The target is heme-binding protein 2 from Euteleostomi.

Target sequence: MLKTVQQALFSTGLQMPKFIPVETQAEDYEVRNYDATKWASTSVSEMDFDSALNKGFMRLFNYIQGNNDKKMKVEMTAPVTCLVQAGEGPFCKSSFTISFYVPEEHQCDPPKPTEADVFIEDRKDMTVFVRTFGGFANAEKYKEELMKLSTSLTRDGQQFEDKMYYTAGYDSPFKIINRRNEVWLIKKH

Starting minibinder sequence: NKLEKLYYLIFYFYYLFYGNVSKMTDEEKKETSEAAEKIADLLEKGKEDEAIEVLEELIERFKKRQ

This is the structural model for those sequences.
Amino acid sequence: MLKTVQQALFSTGLQMPKFIPVETQAEDYEVRNYDATKWASTSVSEMDFDSALNKGFMRLFNYIQGNNDKKMKVEMTAPVTCLVQAGEGPFCKSSFTISFYVPEEHQCDPPKPTEADVFIEDRKDMTVFVRTFGGFANAEKYKEELMKLSTSLTRDGQQFEDKMYYTAGYDSPFKIINRRNEVWLIKKH
Amino acid sequence: NKLEKLYYLIFYFYYLFYGNVSKMTDEEKKETSEAAEKIADLLEKGKEDEAIEVLEELIERFKKRQ
């Protein structure tokens, strides 16, 4: 329990989805191969990114604290991802899917969410281009860093999905320095 | 027990502020970081009730500003 409190305060020792780094000559982004894994996910629309992230976090926190069919606690993991997808019609706002990685001990049989807006996502294997940055991120900062990533990928002749991206946050609200934020673009094949 | 209560309060703070961390003032960020360090120090000294009080006071201050 003391270790669990320290993990929540300082974002240390959290399980993370495993990936295989792909060798690249680029110095301003990484390439990662993620295997297919299960995530606990919730979709939010009709609000700004920061509000959607908070609402999604609340739903997923309740899931890991026992709002599931087994009434069991699930270990907190990192990162918290948000898939940002463009709206499909004129004047449509983006939609957001917030996700927690399901820890490895639950990957084969995750507890089933009982809240209607929470689901277990079968996230497919994917190759992502990753740009990492520090500090406190908001929607504007994520978009700025996404533009830099897109510019770097275009420079290098890489093909990527341009109608969606992920944000990834690794750190608790209590951690002020050495924060890790990422934007991910999915590689096209 | 008291560590379980503290863990719940930490996640209650997450719930209230996770999506709003970028909107925190520099003073609020400093208060939050200092609270985390103070909680960790108090827990190392076995002062669990005092650690809980630190977090409860932080939560109340930030709720009043919403």
């Amino acid at each position: 329990m003391l270790k669990t409190v320290q993990q929540a305060l300082f974002s240390t020792g959290l399980q993370m989805p495993k990936f295989i780094p792909v060798e690249t000559q680029a110095e301003d982004y990484e390439v990662r191969n993620y295997d297919a894994t299960k995530w606990a996910s919730t979709s939010v629309s009709e609000m700004d990114f920061d509000s959607a992230l908070n609402k999604g976090f609340m739903r997923l926190f309740n899931y890991i604290q026992g709002n599931n069919d087994k009434k069991m606690k699930v270990e907190m993991t990192a990162p918290v991802t948000c898939l940002v997808q463009a709206g499909e019609g004129p004047f449509c706002k983006s939609s957001f899917t917030i996700s927690f990685y399901v820890p490895e001990e639950h990957q084969c049989d995750p507890p089933k969410p009982t809240e209607a807006d929470v689901f277990i996502e079968d996230r497919k294997d994917m190759t992502v281009f990753v740009r990492t940055f520090g500090g406190f991120a908001n929607a504007e900062k994520y978009k700025e860093e996404l533009m830099k990533l897109s510019t770097s990928l275009t420079r290098d002749g890489q093909q990527f999905e341009d109608k969606m991206y992920y944000t990834a946050g690794y750190d608790s609200p209590f951690k002020i320095i050495n924060r890790r934020n990422e934007v991910w673009l999915i590689k096209k094949h | 027990n008291k560590l379980e209560k503290l863990y719940y309060l930490i996640f209650y703070f997450y719930y209230l502020f996770y999506g709003n961390v970028s909107k925190m003032t520099d003073e609020e960020k400093k208060e939050t970081s200092e609270a985390a360090e103070k909680i960790a120090d108090l827990l190392e000294k076995g002062k669990e009730d005092e650690a809980i009080e630190v977090l409860e006071e932080l939560i109340e201050r930030f709720k009043k500003r919403q």

All structures and outcomes here come from prediction rather than measurement, so real binding may differ.

What happens when Ala40Ser adds a hydroxyl to the binder's second helix? The substitution is predicted to be neutral. Either small side chain lies against the target's Phe10, so the position seems to tolerate some polarity. The starting sequence remains the working design.

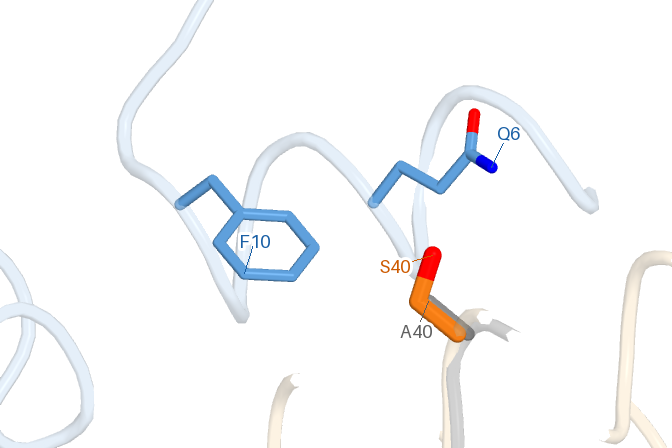
Ala40Ser beside the target's Gln6 and Phe10, with the old side chain in gray, the new in orange and target residues in blue. The close-ups each come from a single predicted structure, whose polar contacts are dashed; the discussion ignores those that don't recur across predictions.

How does the binder respond to Ile10Ala together with Tyr18Leu? The mutant scores far below the working design and is dropped. Ile10, in the first helix, touched the target's Ala8 and Leu9, while Tyr18, in the following loop, met its Leu53, Phe57 and Pro173. The mutant cannot be placed reliably on the target. Shrinking two hydrophobic contacts probably removes too much support, though their shares cannot be separated.

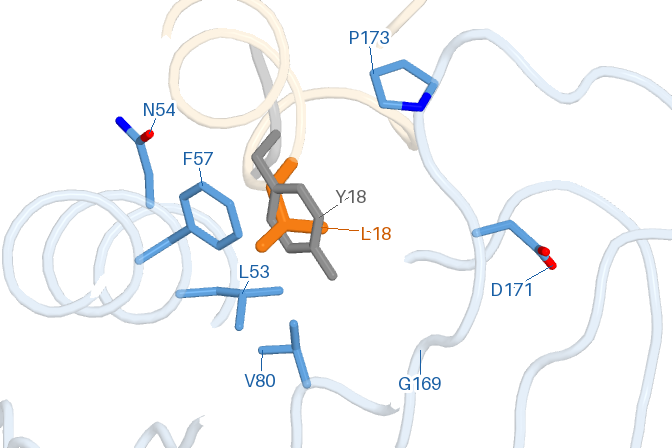
Tyr18Leu near the target's Leu53, Asn54, Phe57 and Pro173.

Does Leu55Met, in the binder's third helix, make a difference? The modelled interface is about as good as before. Flexible, nonpolar methionine takes over leucine's contact with the target's Phe174, apparently doing the same job. Leu55 stays.

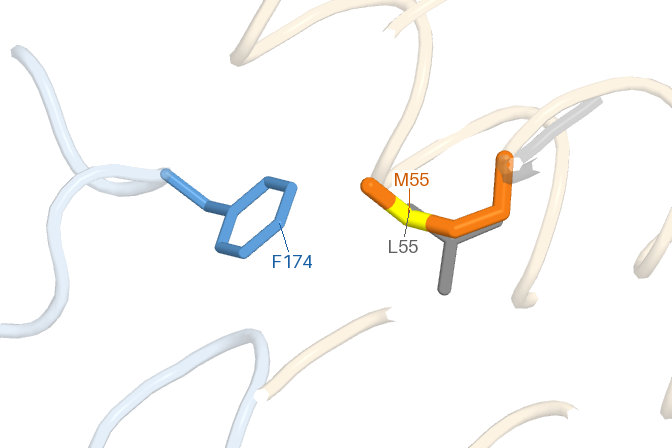
Leu55Met beside the target's Phe174.

What does Lys29Tyr do in the binder's second helix? It is computed to be neutral and is not kept. Lysine reaches the target's Phe136 and Ile176, whereas tyrosine meets only Phe136. Elsewhere the binder gains contacts with the target's Asn54 and Phe61 but loses others, so gains and losses may cancel.

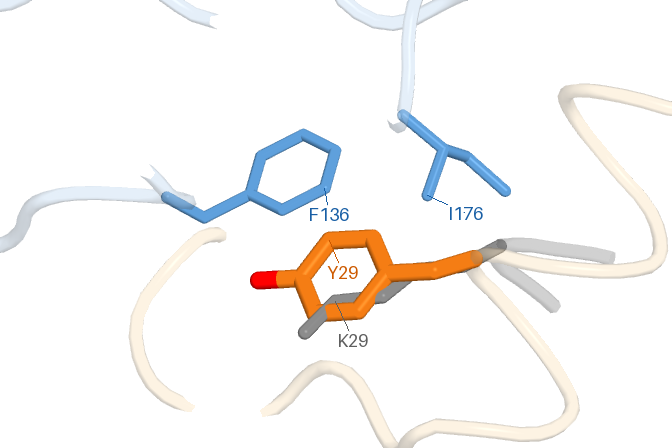
Lys29Tyr with the target's Phe136 and Ile176.

What follows from combining Tyr15Gly and Ser22Asp? The modelled interaction gets much stronger, and this mutant becomes the working design. Tyr15, in the binder's first helix, rested against the target's Met58. Glycine gives that up, but its backbone and that of the binder's Tyr18 now hydrogen-bond to the target's Asn54, perhaps because removing the ring allows a closer approach. In the binder's loop, Ser22 simply touched the target's Asn138, while aspartate hydrogen-bonds to it, despite the like charge of the target's Asp50 nearby. This mutant alone cannot apportion the credit.

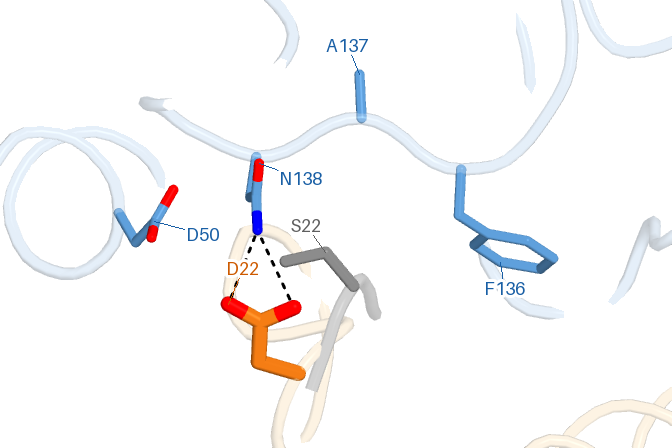
Ser22Asp among the target's Asp50, Phe136, Ala137 and Asn138.

How does Lys29His fare in this background? It is predicted to be deleterious, so lysine stays. Both side chains touch the target's Phe136, leaving no clear local explanation. Farther away, two hydrogen bonds disappear, from the binder's Tyr7 to the target's Gln65 and from the binder's Gly15 to the target's Asn54.

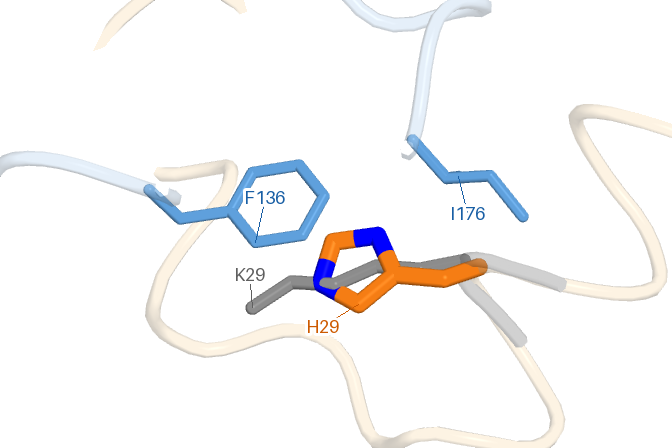
Lys29His near the target's Phe136 and Ile176.

What if Val21Gln puts an amide in the binder's loop? The modelled interface deteriorates, and valine is retained. Val21 lies against the target's Phe136, whereas glutamine turns to the target's Ala137 and hydrogen-bonds to its backbone. The binder also loses the Tyr7 and Tyr18 hydrogen bonds and the contact of its Tyr14 with the target's Phe174. The longer side chain may displace the loop at a cost that its new bond cannot repay.

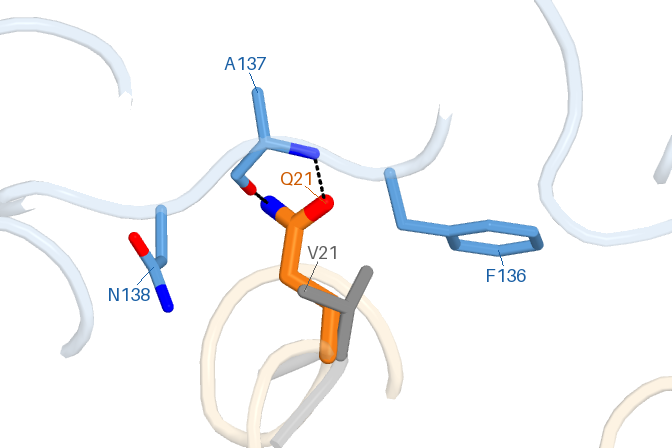
Val21Gln with the target's Phe136, Ala137 and Asn138.

And what of Val21Ile at the same position? This substitution is computed to be strongly unfavorable and is discarded. Isoleucine keeps the contact with the target's Phe136 and adds its Pro173, yet the binder's Tyr7 again loses its hydrogen bond. Since a polar and a nonpolar enlargement both do poorly, the limit here may be size.

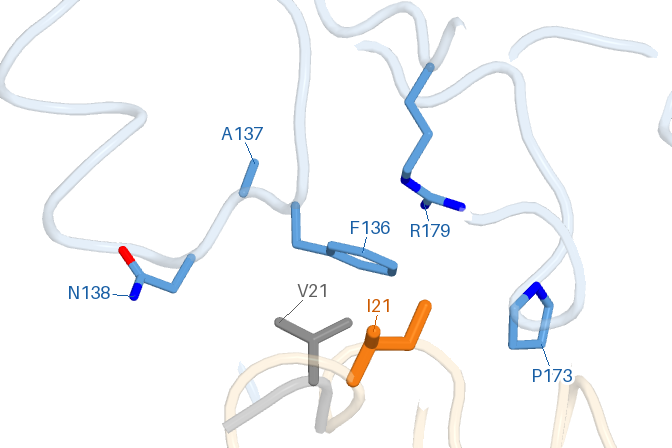
Val21Ile near the target's Phe136, Asn138 and Pro173.

What comes of pairing Lys29His with Ser33Ala in the binder's second helix? The pair scores below the working design and is set aside. His29 still touches the target's Phe136, and Ala33, like serine, touches its Ile176, but the binder's Tyr7 hydrogen bond is lost. Histidine alone was already unfavorable, so alanine offers no evident rescue and need not be the cause.

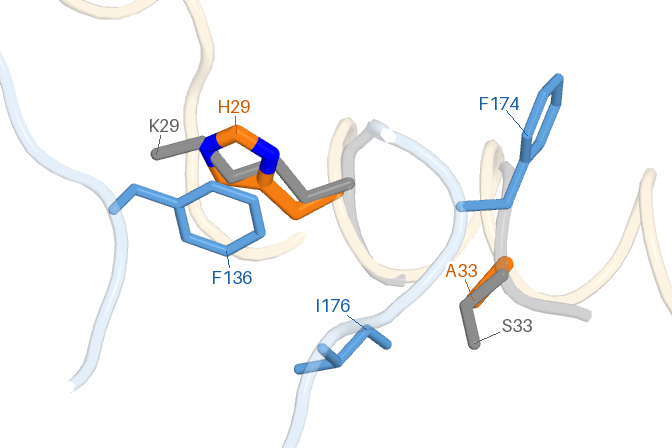
Lys29His and Ser33Ala beside the target's Phe136, Phe174 and Ile176.

What happens when Asp22Ser restores the binder's original loop residue? The modelled interaction gets much weaker, so Asp22 stays. Serine touches the target's Phe136 and Asn138 but lacks aspartate's hydrogen bond to Asn138, and the binder's Tyr7 and Gly15 lose their bonds too. Relief of the like-charge pairing and a new salt bridge from the binder's Lys23 to the target's Asp50 do not compensate. This isolates aspartate as important alongside Gly15, probably because its carboxylate holds the loop against the target's amide.

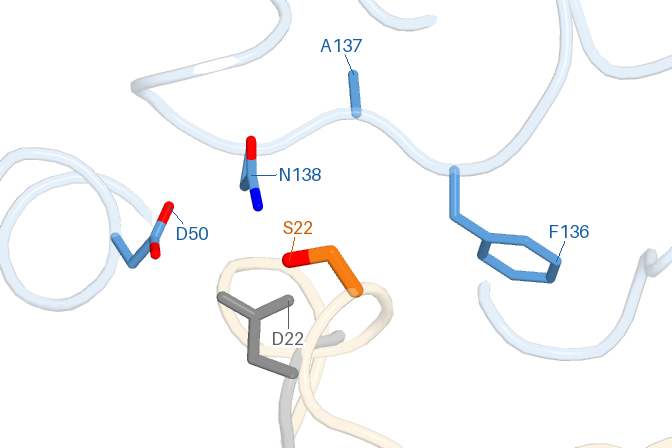
Asp22Ser near the target's Asp50, Phe136 and Asn138.

How do Phe13Leu and Leu58Phe perform together? They are predicted to be highly deleterious, and neither is kept. In the binder's first helix, Leu13 still meets the target's Pro173 and Phe174, but without a flat aromatic face. In the third helix, Leu58 only grazed the target's Phe174, and Phe58 makes no consistent target contact. The binder's Tyr14 also loses Phe174, and its Tyr7 and Tyr18 hydrogen bonds go. Either the lost ring or crowding within the binder could be responsible.

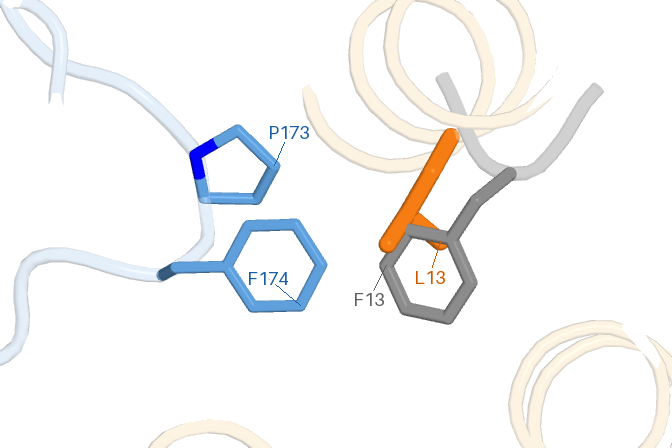
Phe13Leu against the target's Pro173 and Phe174.

What is the effect of Leu58Ile in the binder? The mutant scores above the working design and replaces it. Isoleucine gives up leucine's marginal contact with the target's Phe174, and no new contact accounts for the gain. Its shape may suit the binder's own core better than leucine's, but that is conjecture.

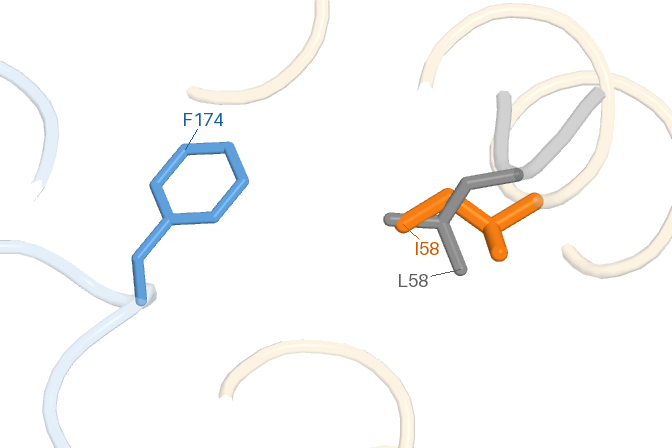
Leu58Ile with the target's Phe174.

With Ile58 in place, how does Lys29His behave? The modelled interface deteriorates sharply, and lysine is retained. The contact with the target's Phe136 persists, but the binder loses the Tyr7 and Tyr18 hydrogen bonds and Tyr14's contact with the target's Phe174. Ring bulk alone is an unlikely explanation, since tyrosine was tolerated here, albeit in the starting sequence.

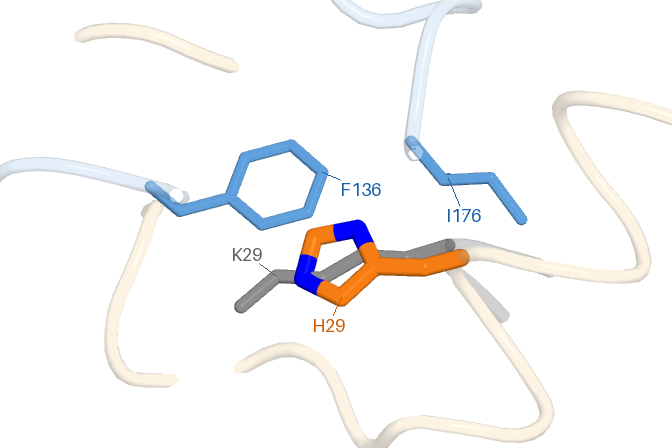
Lys29His in the Ile58 background, near the target's Phe136 and Ile176.

What does Ala36Gly do to the binder's second helix? It is computed to be very unfavorable, so alanine stays. Alanine's methyl group nestles among the target's Leu9, Phe10 and Phe174, which glycine hardly reaches. The binder's Tyr14 also loses contact with the target's Ala8 and Phe174. Glycine probably leaves a gap in this hydrophobic cluster and may loosen the helix.

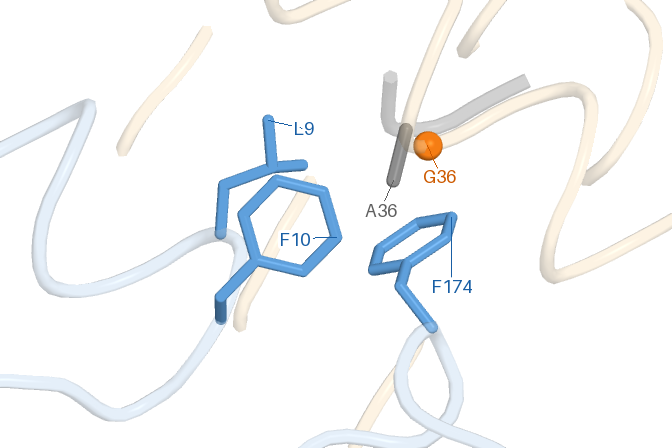
Ala36Gly among the target's Leu9, Phe10 and Phe174.

How does the binder take Val21Ile combined with Lys29Ala? The modelled interaction gets weaker, and the pair is rejected. Ile21 adds the target's Ala137 to valine's contacts with Phe136 and Asn138, while Ala29 touches the target's Ile176 as well as Phe136. Yet the binder again loses the Tyr7 and Tyr18 hydrogen bonds. The result fits a size limit at position 21, though alanine's share is unknown.

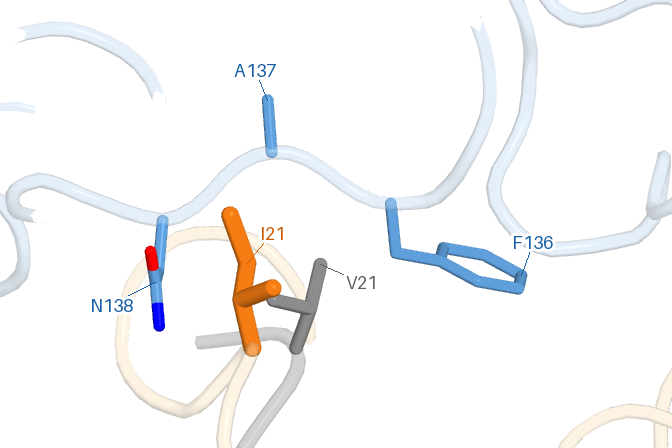
Val21Ile beside the target's Phe136, Ala137 and Asn138.

The best design overall carries Tyr15Gly, Ser22Asp and Leu58Ile. It scores far above the starting sequence, and its interface is predicted with confidence.

Final sequence: NKLEKLYYLIFYFYGLFYGNVDKMTDEEKKETSEAAEKIADLLEKGKEDEAIEVLEEIIERFKKRQ

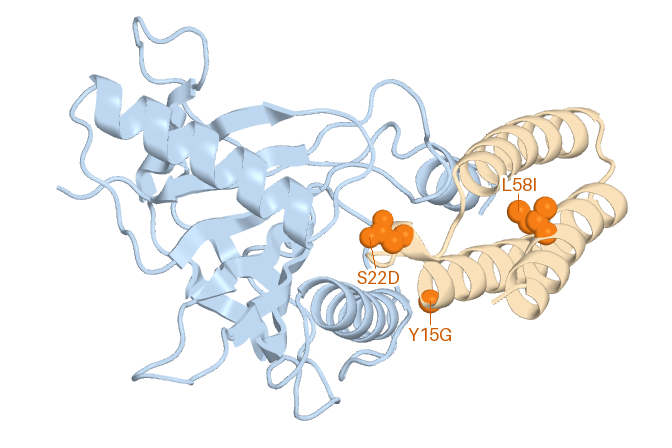
The final complex, with the target in pale blue, the binder in pale orange and the changed side chains as orange spheres.

What, then, does this target want from a binder? The predictions favor hydrophobic coverage of the target's Leu9, Phe10, Pro173 and Phe174, supplied by the binder's Ile10, Phe13, Tyr14 and Leu55 and the methyl group of Ala36. The binder's Tyr18 covers the target's Leu53 and Phe57, and its Phe11 covers Met58 and Phe61. Of these binder residues, only Ala36 and Leu55 were varied singly.

Around that surface, the favored binder has aspartate at 22 bonding to the target's Asn138, together with glycine at 15, whose backbone joins that of Tyr18 in bonding to the target's Asn54. Its Tyr7 bonds to the target's Gln65, a link missing from every unfavorable mutant after Gly15 and Asp22 arrived, though this may be a symptom rather than a cause. Compact valine suits binder position 21, lysine suits 29, and isoleucine suits 58, just off the interface. In the starting background, serine at 40, methionine at 55 and tyrosine at 29 are each tolerated.

The predictions disfavor enlarging the binder's residue 21, serine at 22, histidine at 29, glycine at 36, shrinking 10 and 18 together, and pairing Leu13 with Phe58. Extra contacts repeatedly fail to help when established hydrogen bonds are lost.